A methionine flanked by an aspartate and a glycine sits on a strand at the heart of this binding site. The target is a DUF4829 domain-containing protein from Clostridium, possibly a single domain of it, and the binder is an 80-residue minibinder. Every structure and every verdict on binding here comes from computation, not measurement.

Target sequence: MKKILCALIICMFSSFATGCSKDHRQVVKNQNNPKIIIEEYFNHWNNKDSNKMILLHTEARQKDYRNSNMQWEFDNLMSVKLLSCEEVTSKSLIEDEIKRAVDAKVVPKDANNENVKCFNVKFDIKLNNPNEGSRDDGVSQERITLVRNDKNSQWLIQDMGEA

Starting binder: MSREERLARVLEEVIEKYGPRLLSEGVSEVDITDPELASRLAKVMPPVSFPRLGAEAEVMGVTLGLYREGNRFYLRRKPS

Modelled complex:
Amino acid sequence: MKKILCALIICMFSSFATGCSKDHRQVVKNQNNPKIIIEEYFNHWNNKDSNKMILLHTEARQKDYRNSNMQWEFDNLMSVKLLSCEEVTSKSLIEDEIKRAVDAKVVPKDANNENVKCFNVKFDIKLNNPNEGSRDDGVSQERITLVRNDKNSQWLIQDMGEA
Amino acid sequence: MSREERLARVLEEVIEKYGPRLLSEGVSEVDITDPELASRLAKVMPPVSFPRLGAEAEVMGVTLGLYREGNRFYLRRKPS
């Protein structure tokens, strides 16, 4: 069964010097930008650095990866490139992801959309042997859920799966 | 042979061997412990350490999901 293809929406955060005093705080810190975490994840994947990929996850997921002795299939990977990263704005999908994150105890019990964000990503995988491996050669789409405990905490990956 | 075709073939075998336990009992999930099947599943499902749905099948009106969670593979009855 095919997943719905997510539309590409590129959100460029730009600063405007317009004379509006409320706009003095338009600069967003890099550690508070969840898209940066996703970009770093795909860069580390392309560099075949599983340790750095794992470190971008919540502590709970880091333990899961390290306990699993996961095989990353780097020998068959030629490259992976992030093509698009579009925030999910569906209230029902976000509410479901918040509930899952609360149930997993990776966010506070009163978490909301300040603690959980979801992104639809497209990425292009090139494989040495496209008839081998657990992933398809070519363009794939997935949904990534990031979480944080509060606005001062780093965004970290909690879930990845087919969109 | 594509990943989807390889997955479809191993899913048929998984359902044949493990599906009857889900369909005939109040059990909601069953682990796929056959080493040959688990090895083939590892070659067609992305390597993740959290629960991830890899395939679905409908059998006798019941939807079954095939999941990977690290090196654990399992079939689960999905709610209808």
């Amino acid at each position: 069964m095919k997943k719905i293809l997510c539309a590409l929406i590129i959100c460029m955060f730009s600063s405007f010097a317009t004379g509006c005093s409320k706009d003095h705080r338009q600069v967003v810190k890099n550690q508070n930008n969840p898209k940066i975490i996703i970009e770093e994840y795909f860069n580390h994947w392309n560099n075949k650095d599983s340790n750095k990929m794992i470190l971008l996850h919540t502590e709970a997921r880091q333990k899961d990866y390290r306990n699993s002795n996961m095989q990353w299939e780097f020998d068959n990977l030629m490259s992976v490139k992030l093509l698009s990263c579009e925030e999910v704005t569906s209230k029902s999908l976000i509410e479901d992801e918040i509930k899952r994150a609360v149930d997993a105890k990776v966010v506070p019990k009163d978490a909301n959309n300040e603690n959980v964000k979801c992104f639809n990503v497209k990425f292009d995988i090139k494989l040495n042997n496209p008839n081998e491996g657990s992933r398809d050669d070519g363009v794939s789409q997935e949904r990534i859920t990031l979480v944080r405990n509060d606005k001062n905490s780093q965004w970290l990956i909690q879930d990845m799966g087919e969109a | 042979m594509s990943r989807e075709e390889r997955l479809a073939r191993v899913l048929e075998e998984v359902i044949e061997k493990y599906g009857p336990r889900l369909l005939s009992e109040g059990v909601s999930e069953v682990d796929i412990t056959d080493p040959e099947l688990a090895s083939r599943l590892a070659k067609v499902m992305p390597p993740v350490s959290f629960p991830r749905l890899g395939a679905e099948a409908e059998v006798m009106g019941v939807t079954l999901g095939l999941y990977r969670e690290g090196n654990r593979f399992y079939l689960r009855r999905k709610p209808s």

The methionine is target M160, and the binder meets it with a loop that includes P46, P47, S49 and F50. From helix 1, binder R3 and R6 reach the target loop spanning N131 to D136. Each variant is made from the best design so far, called the parent sequence, and compared with it.

## Variant 1: V48S and F50G

Both mutations lie in the binder loop. V48 only grazes target Y65 and M70, while F50 rests against target R61, D159 and M160. According to the prediction, the pair makes the binder better at holding the target.

The pose shifts. Binder S48 and S49 hydrogen-bond to the backbone of target M160, and the G50 backbone bonds to target D159. A less bulky, more polar loop may settle more easily against the strand, though neither mutation is tested alone. Both are carried forward.

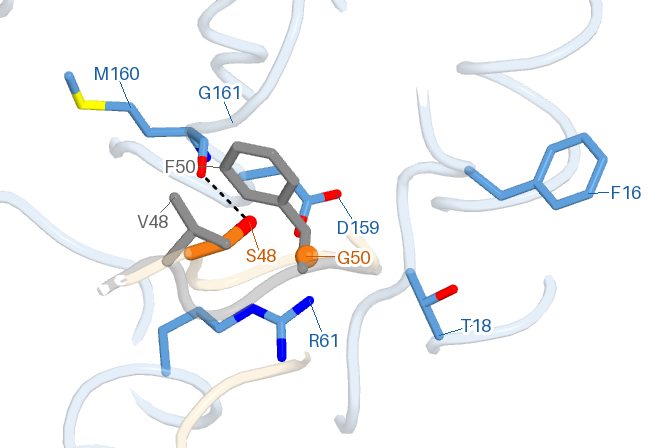
V48S and F50G near target R61, D159 and M160, with the old binder laid onto the new pose, old side chains in gray, new ones in orange and target residues in blue. Only one of the repeated predictions is pictured each time, with dashes for its possible hydrogen bonds; the text follows the consensus of the predictions, so the two can differ.

## Variant 2: R52Q and N71Q

Binder R52, on strand 2, forms a salt bridge with target E142, touches G161 and E162, and lies near the like-charged R135. Binder loop residue N71 hydrogen-bonds to the backbone of target S68. With both changed to glutamine, the modelled binder holds the target more loosely.

Q52 still touches target E162 and Q71 touches S68, but the salt bridge and hydrogen bond are gone. Either loss could contribute. The parent sequence stands.

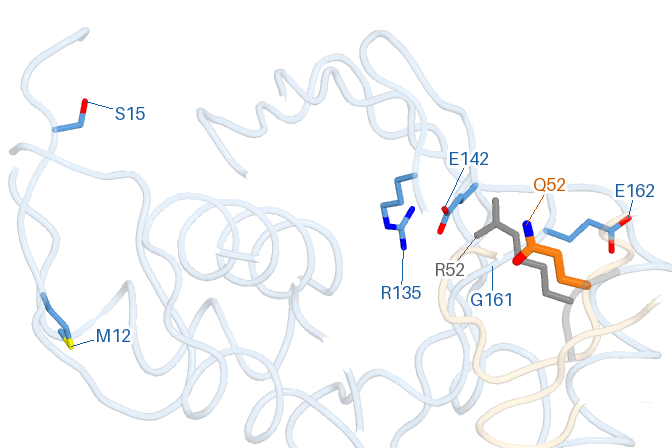
R52Q beside target R135, E142, G161 and E162.

## Variant 3: R3M and E4M

In binder helix 1, R3 lies along target S134, R135 and D136 and forms a salt bridge with the aspartate. E4 has no steady partner. R3M with E4M is expected to lower affinity sharply.

No reliable pose emerges, and the variant is dropped. Losing the charge pair with target D136 is a plausible cause, although E4M may share the blame.

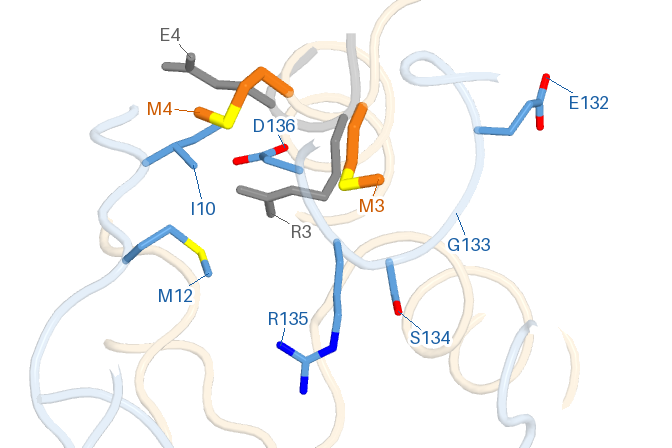
R3M and E4M laid onto the earlier pose, near target S134, R135 and D136.

## Variant 4: R3W and R68P

Binder R3, the partner of target D136, becomes tryptophan, and R68 on strand 3, which brushes target M70, becomes proline. If you make these mutations, predicted binding falls steeply.

The binder cannot be placed with confidence. Tryptophan offers no positive charge, and proline may disrupt the binder's strand. Neither is kept.

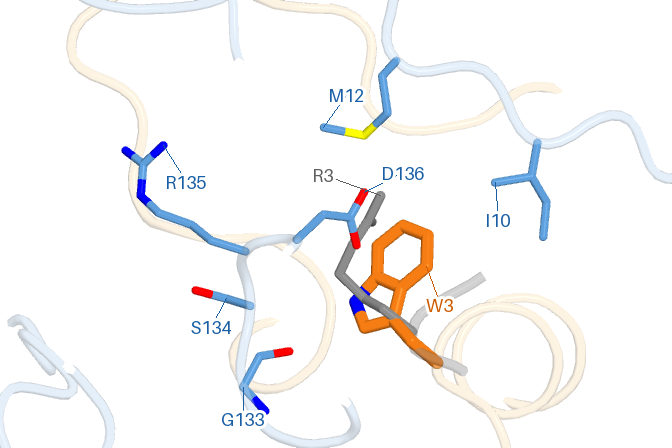
R3W laid onto the earlier pose, beside target G133 through D136.

## Variant 5: P51E and L53V

Binder loop residue P51 makes no lasting target contact, and L53 on strand 2 just reaches target E162. The prediction is that this pair makes the binder worse at holding the target.

E51 and V53 only skim E162. In the shifted pose, binder R52 loses its packing against that residue, while binder E69 gains a salt bridge with target R61. A floppier loop or repulsion between glutamates might explain the decline. The parent sequence is unchanged.

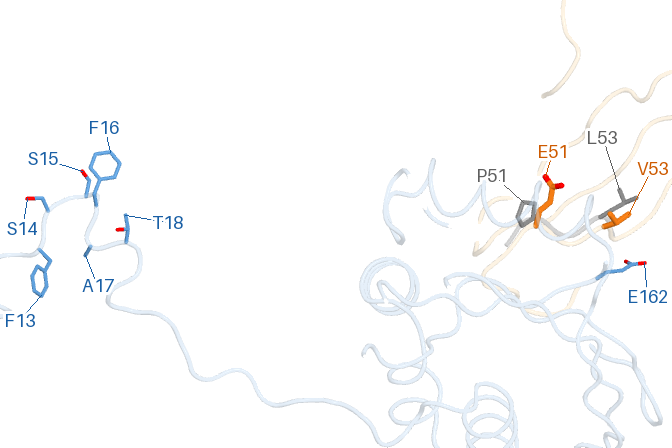
P51E and L53V with target E162 and the stretch from F13 to T18.

## Variant 6: E16D

This mutation shortens an acidic side chain in binder helix 1 that has no steady target contact. With E16D in place, the binder is predicted to bind about as before.

D16 finds no partner either, which fits a position outside the interface, although the pose shifts and binder R52 stops packing against target E162. The parent sequence keeps E16.

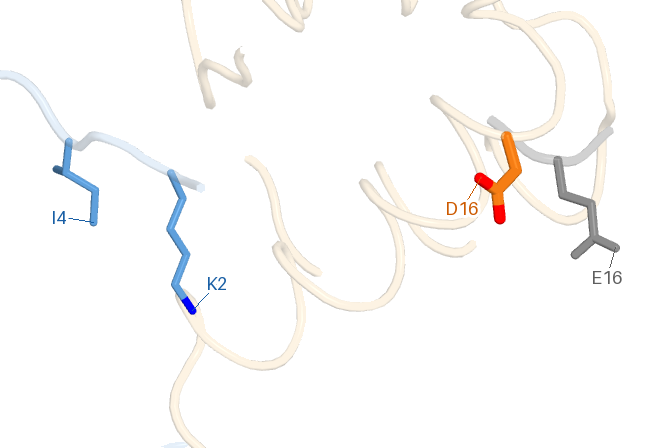
E16D with target K2 and I4.

## Variant 7: M1Q and G50F

Binder M1, at the chain's start, grazes target N131. G50, whose backbone bonds to target D159, returns to phenylalanine. Together these mutations are expected to raise affinity greatly.

Q1 still only grazes N131. The pose shifts, and F50 now nestles among target R100, R143, D159, M160, G161 and A163. The ring probably drives the gain, since aromatic faces pack well against arginines and exposed backbone, but it is not isolated from M1Q. Its contacts are broader than in the starting design, perhaps because serine at binder position 48 lets the loop sit differently. Both mutations join the parent sequence.

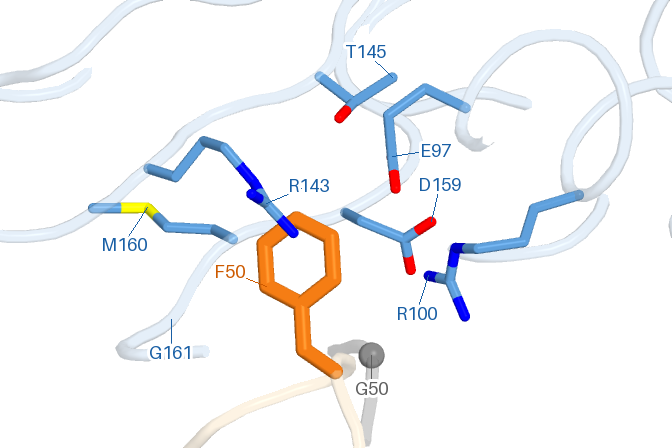
G50F among target R100, R143, D159, M160 and G161.

## Variant 8: R3E and F50S

Binder R3 pairs with target D136, and F50 covers the patch around target R143 and M160. If you make R3E and F50S, computed binding goes far down.

There is no trustworthy pose. Glutamate would likely repel D136, and serine would leave most of the ring's space empty. The variant is discarded.

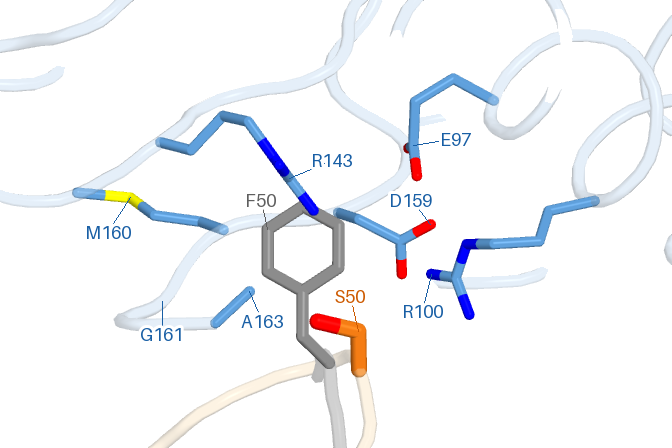
F50S laid onto the earlier pose, near target R100, R143, D159 and M160.

## Variant 9: R3K and F50Q

Lysine keeps the binder's positive charge opposite target D136, while glutamine replaces the ring beside target R143. According to the prediction, these mutations leave the binder much worse at holding the target.

The pose is again uncertain. Loss of the ring could be enough, so whether lysine can replace R3 stays open. The parent sequence stands.

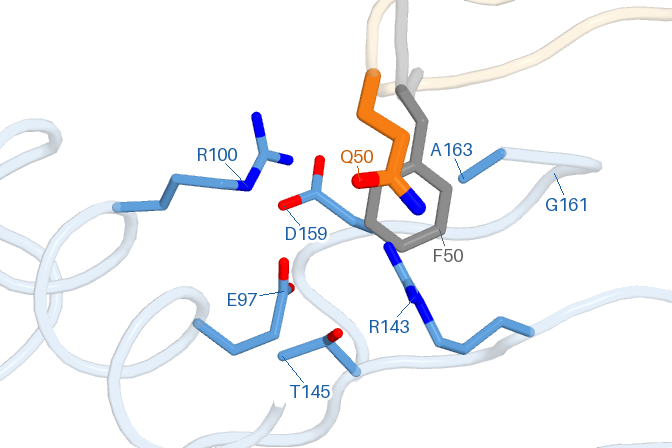
F50Q laid onto the earlier pose, near target R100, R143, D159 and G161.

## Variant 10: Q1D and P47V

Binder Q1 lightly touches target N131, and loop residue P47 sits against target M70 and R135. Once both are mutated, the modelled binder holds the target far more loosely.

D1 has no steady contact. V47 keeps M70 and gains a backbone hydrogen bond to target S134, but loses R135. As the pose shifts, binder R6 lets go of target E132 and G133, and binder K43 loses its backbone bond with S134. Proline may be holding the loop in a useful shape. Neither mutation is kept.

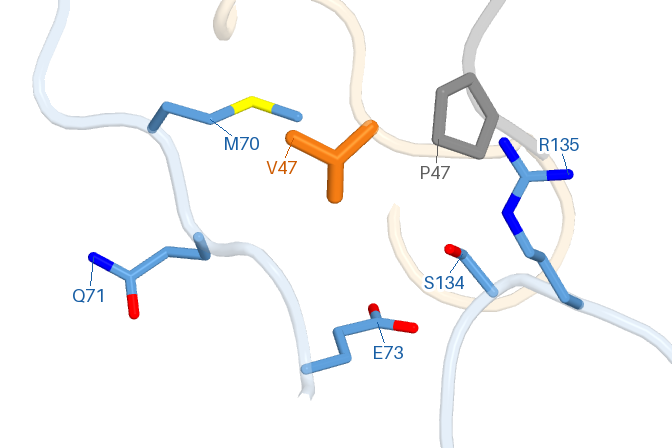
P47V near target M70, S134 and R135.

## Variant 11: M45F and N71I

Binder loop residue M45 brushes target S134, while N71 touches and hydrogen-bonds to target S68. M45F with N71I is expected to lower affinity substantially.

F45 remains marginal, and I71 touches S68 without the bond. Binder R3 loses its packing against target R135, P47 loses target M70, and S49 loses its bond to target D159. The new hydrophobic side chains may disturb their neighbours, but their effects cannot be separated. The variant is set aside.

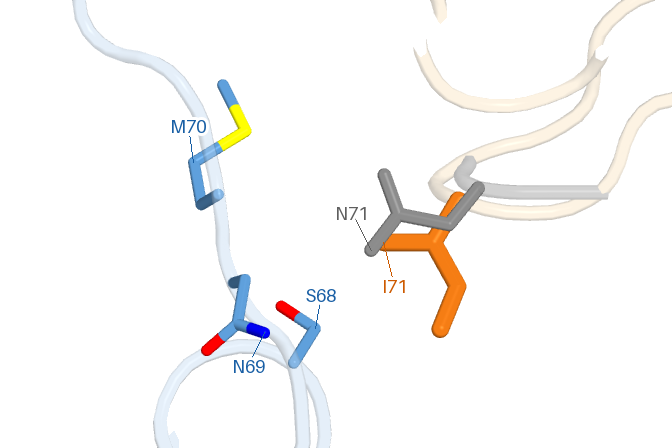
N71I beside target S68, N69 and M70.

## Variant 12: S48L and N71Y

Binder S48 now only skims target M160, G161 and E162, and N71 bonds to target S68. If you enlarge them to leucine and tyrosine, predicted binding drops heavily.

No dependable pose is available to explain this. Leucine may crowd the target strand, or tyrosine may not fit beside S68. The parent sequence is retained.

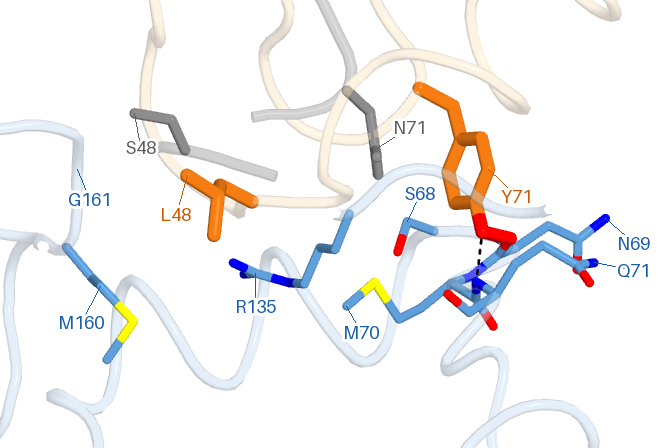
S48L and N71Y with target S68, M70, M160 and G161.

## Variant 13: F50E

Only binder F50 changes, in its seat among target R100, R143, D159, M160, G161 and A163. By the prediction, F50E makes the binder far worse at holding the target.

The binder has no convincing placement, and F50 stays. Despite the nearby arginines, this patch appears to favor a broad nonpolar ring. A carboxylate would be costly to bury and could repel target D159.

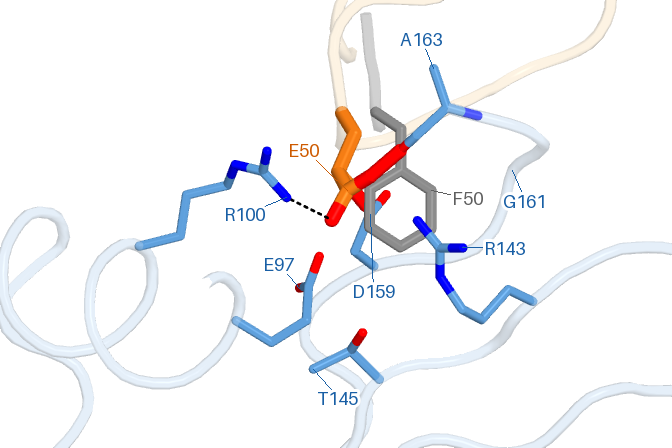
F50E laid onto the earlier pose, among target E97, R100, R143 and D159.

## Variant 14: P47V

Binder P47, which leans on target M70 and R135, now changes alone. With valine there, the binder is predicted to bind much more loosely.

V47 keeps only M70. Binder S49 loses its bond to the target M160 backbone, and N71 its bond to target S68. New contacts from binder P46 and R52 evidently do not compensate. P47V is therefore harmful to the modelled interface without Q1D, probably because proline's rigidity positions the loop. P47 is kept.

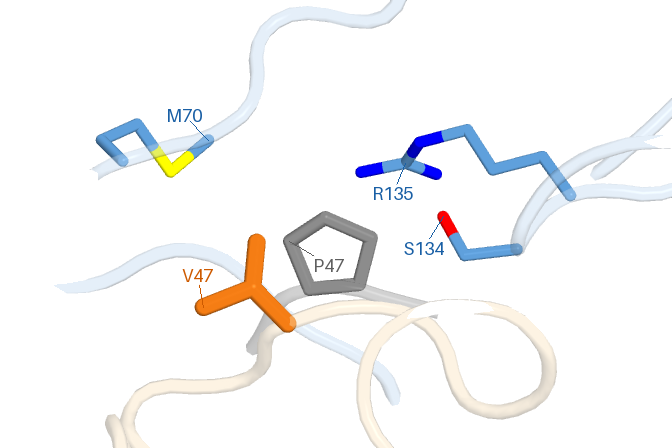
P47V beside target M70, S134 and R135.

## Variant 15: R52H

In the current parent sequence, binder R52 lies against target E162 and forms a salt bridge with it. R52H is expected to raise affinity for the target.

H52 still packs against E162 and now hydrogen-bonds to its backbone, while binder F50 loses target R100 and N71 loses its bond to target S68. A salt bridge thus seems dispensable here. The compact ring may suit a backbone bond that glutamine did not make in the earlier background. R52H is carried forward.

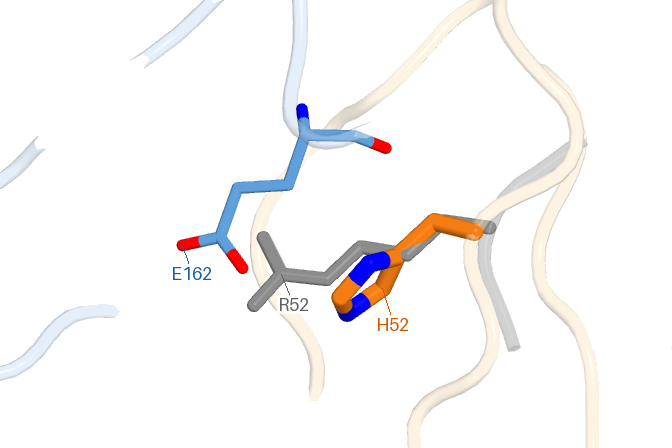
R52H against target E162.

## What the target wants

The best design is variant 15, which differs from the start by M1Q, V48S and R52H. It has a confidently modelled interface and is predicted to bind far better than the starting binder.

Final binder: QSREERLARVLEEVIEKYGPRLLSEGVSEVDITDPELASRLAKVMPPSSFPHLGAEAEVMGVTLGLYREGNRFYLRRKPS

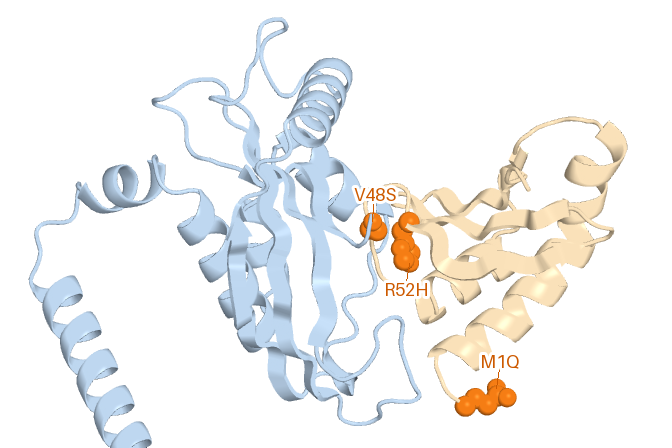
The whole final complex, with the target in pale blue, the binder in pale orange and side chains that differ from the start as orange spheres.

The predictions favor a binder loop fitted closely to the target strand around M160. That means a rigid P47 against target M70 and R135, a small polar S48 beside G161 and E162, S49 bonding to D159 and M160, and an aromatic F50 beside R143. Histidine at binder position 52 adds a bond to the target E162 backbone. Single mutations support the choices at positions 47, 50 and 52.

The predictions also favor keeping binder R3 opposite target D136 and N71 beside target S68, though that evidence comes from paired mutations. Binder R6 and K43 bond to the backbone of the target loop but are untested. The changes to avoid are valine at 47, an acid at 50 and, less certainly, other polar replacements for that ring, bulk at 48 or 71, and loss of arginine at 3.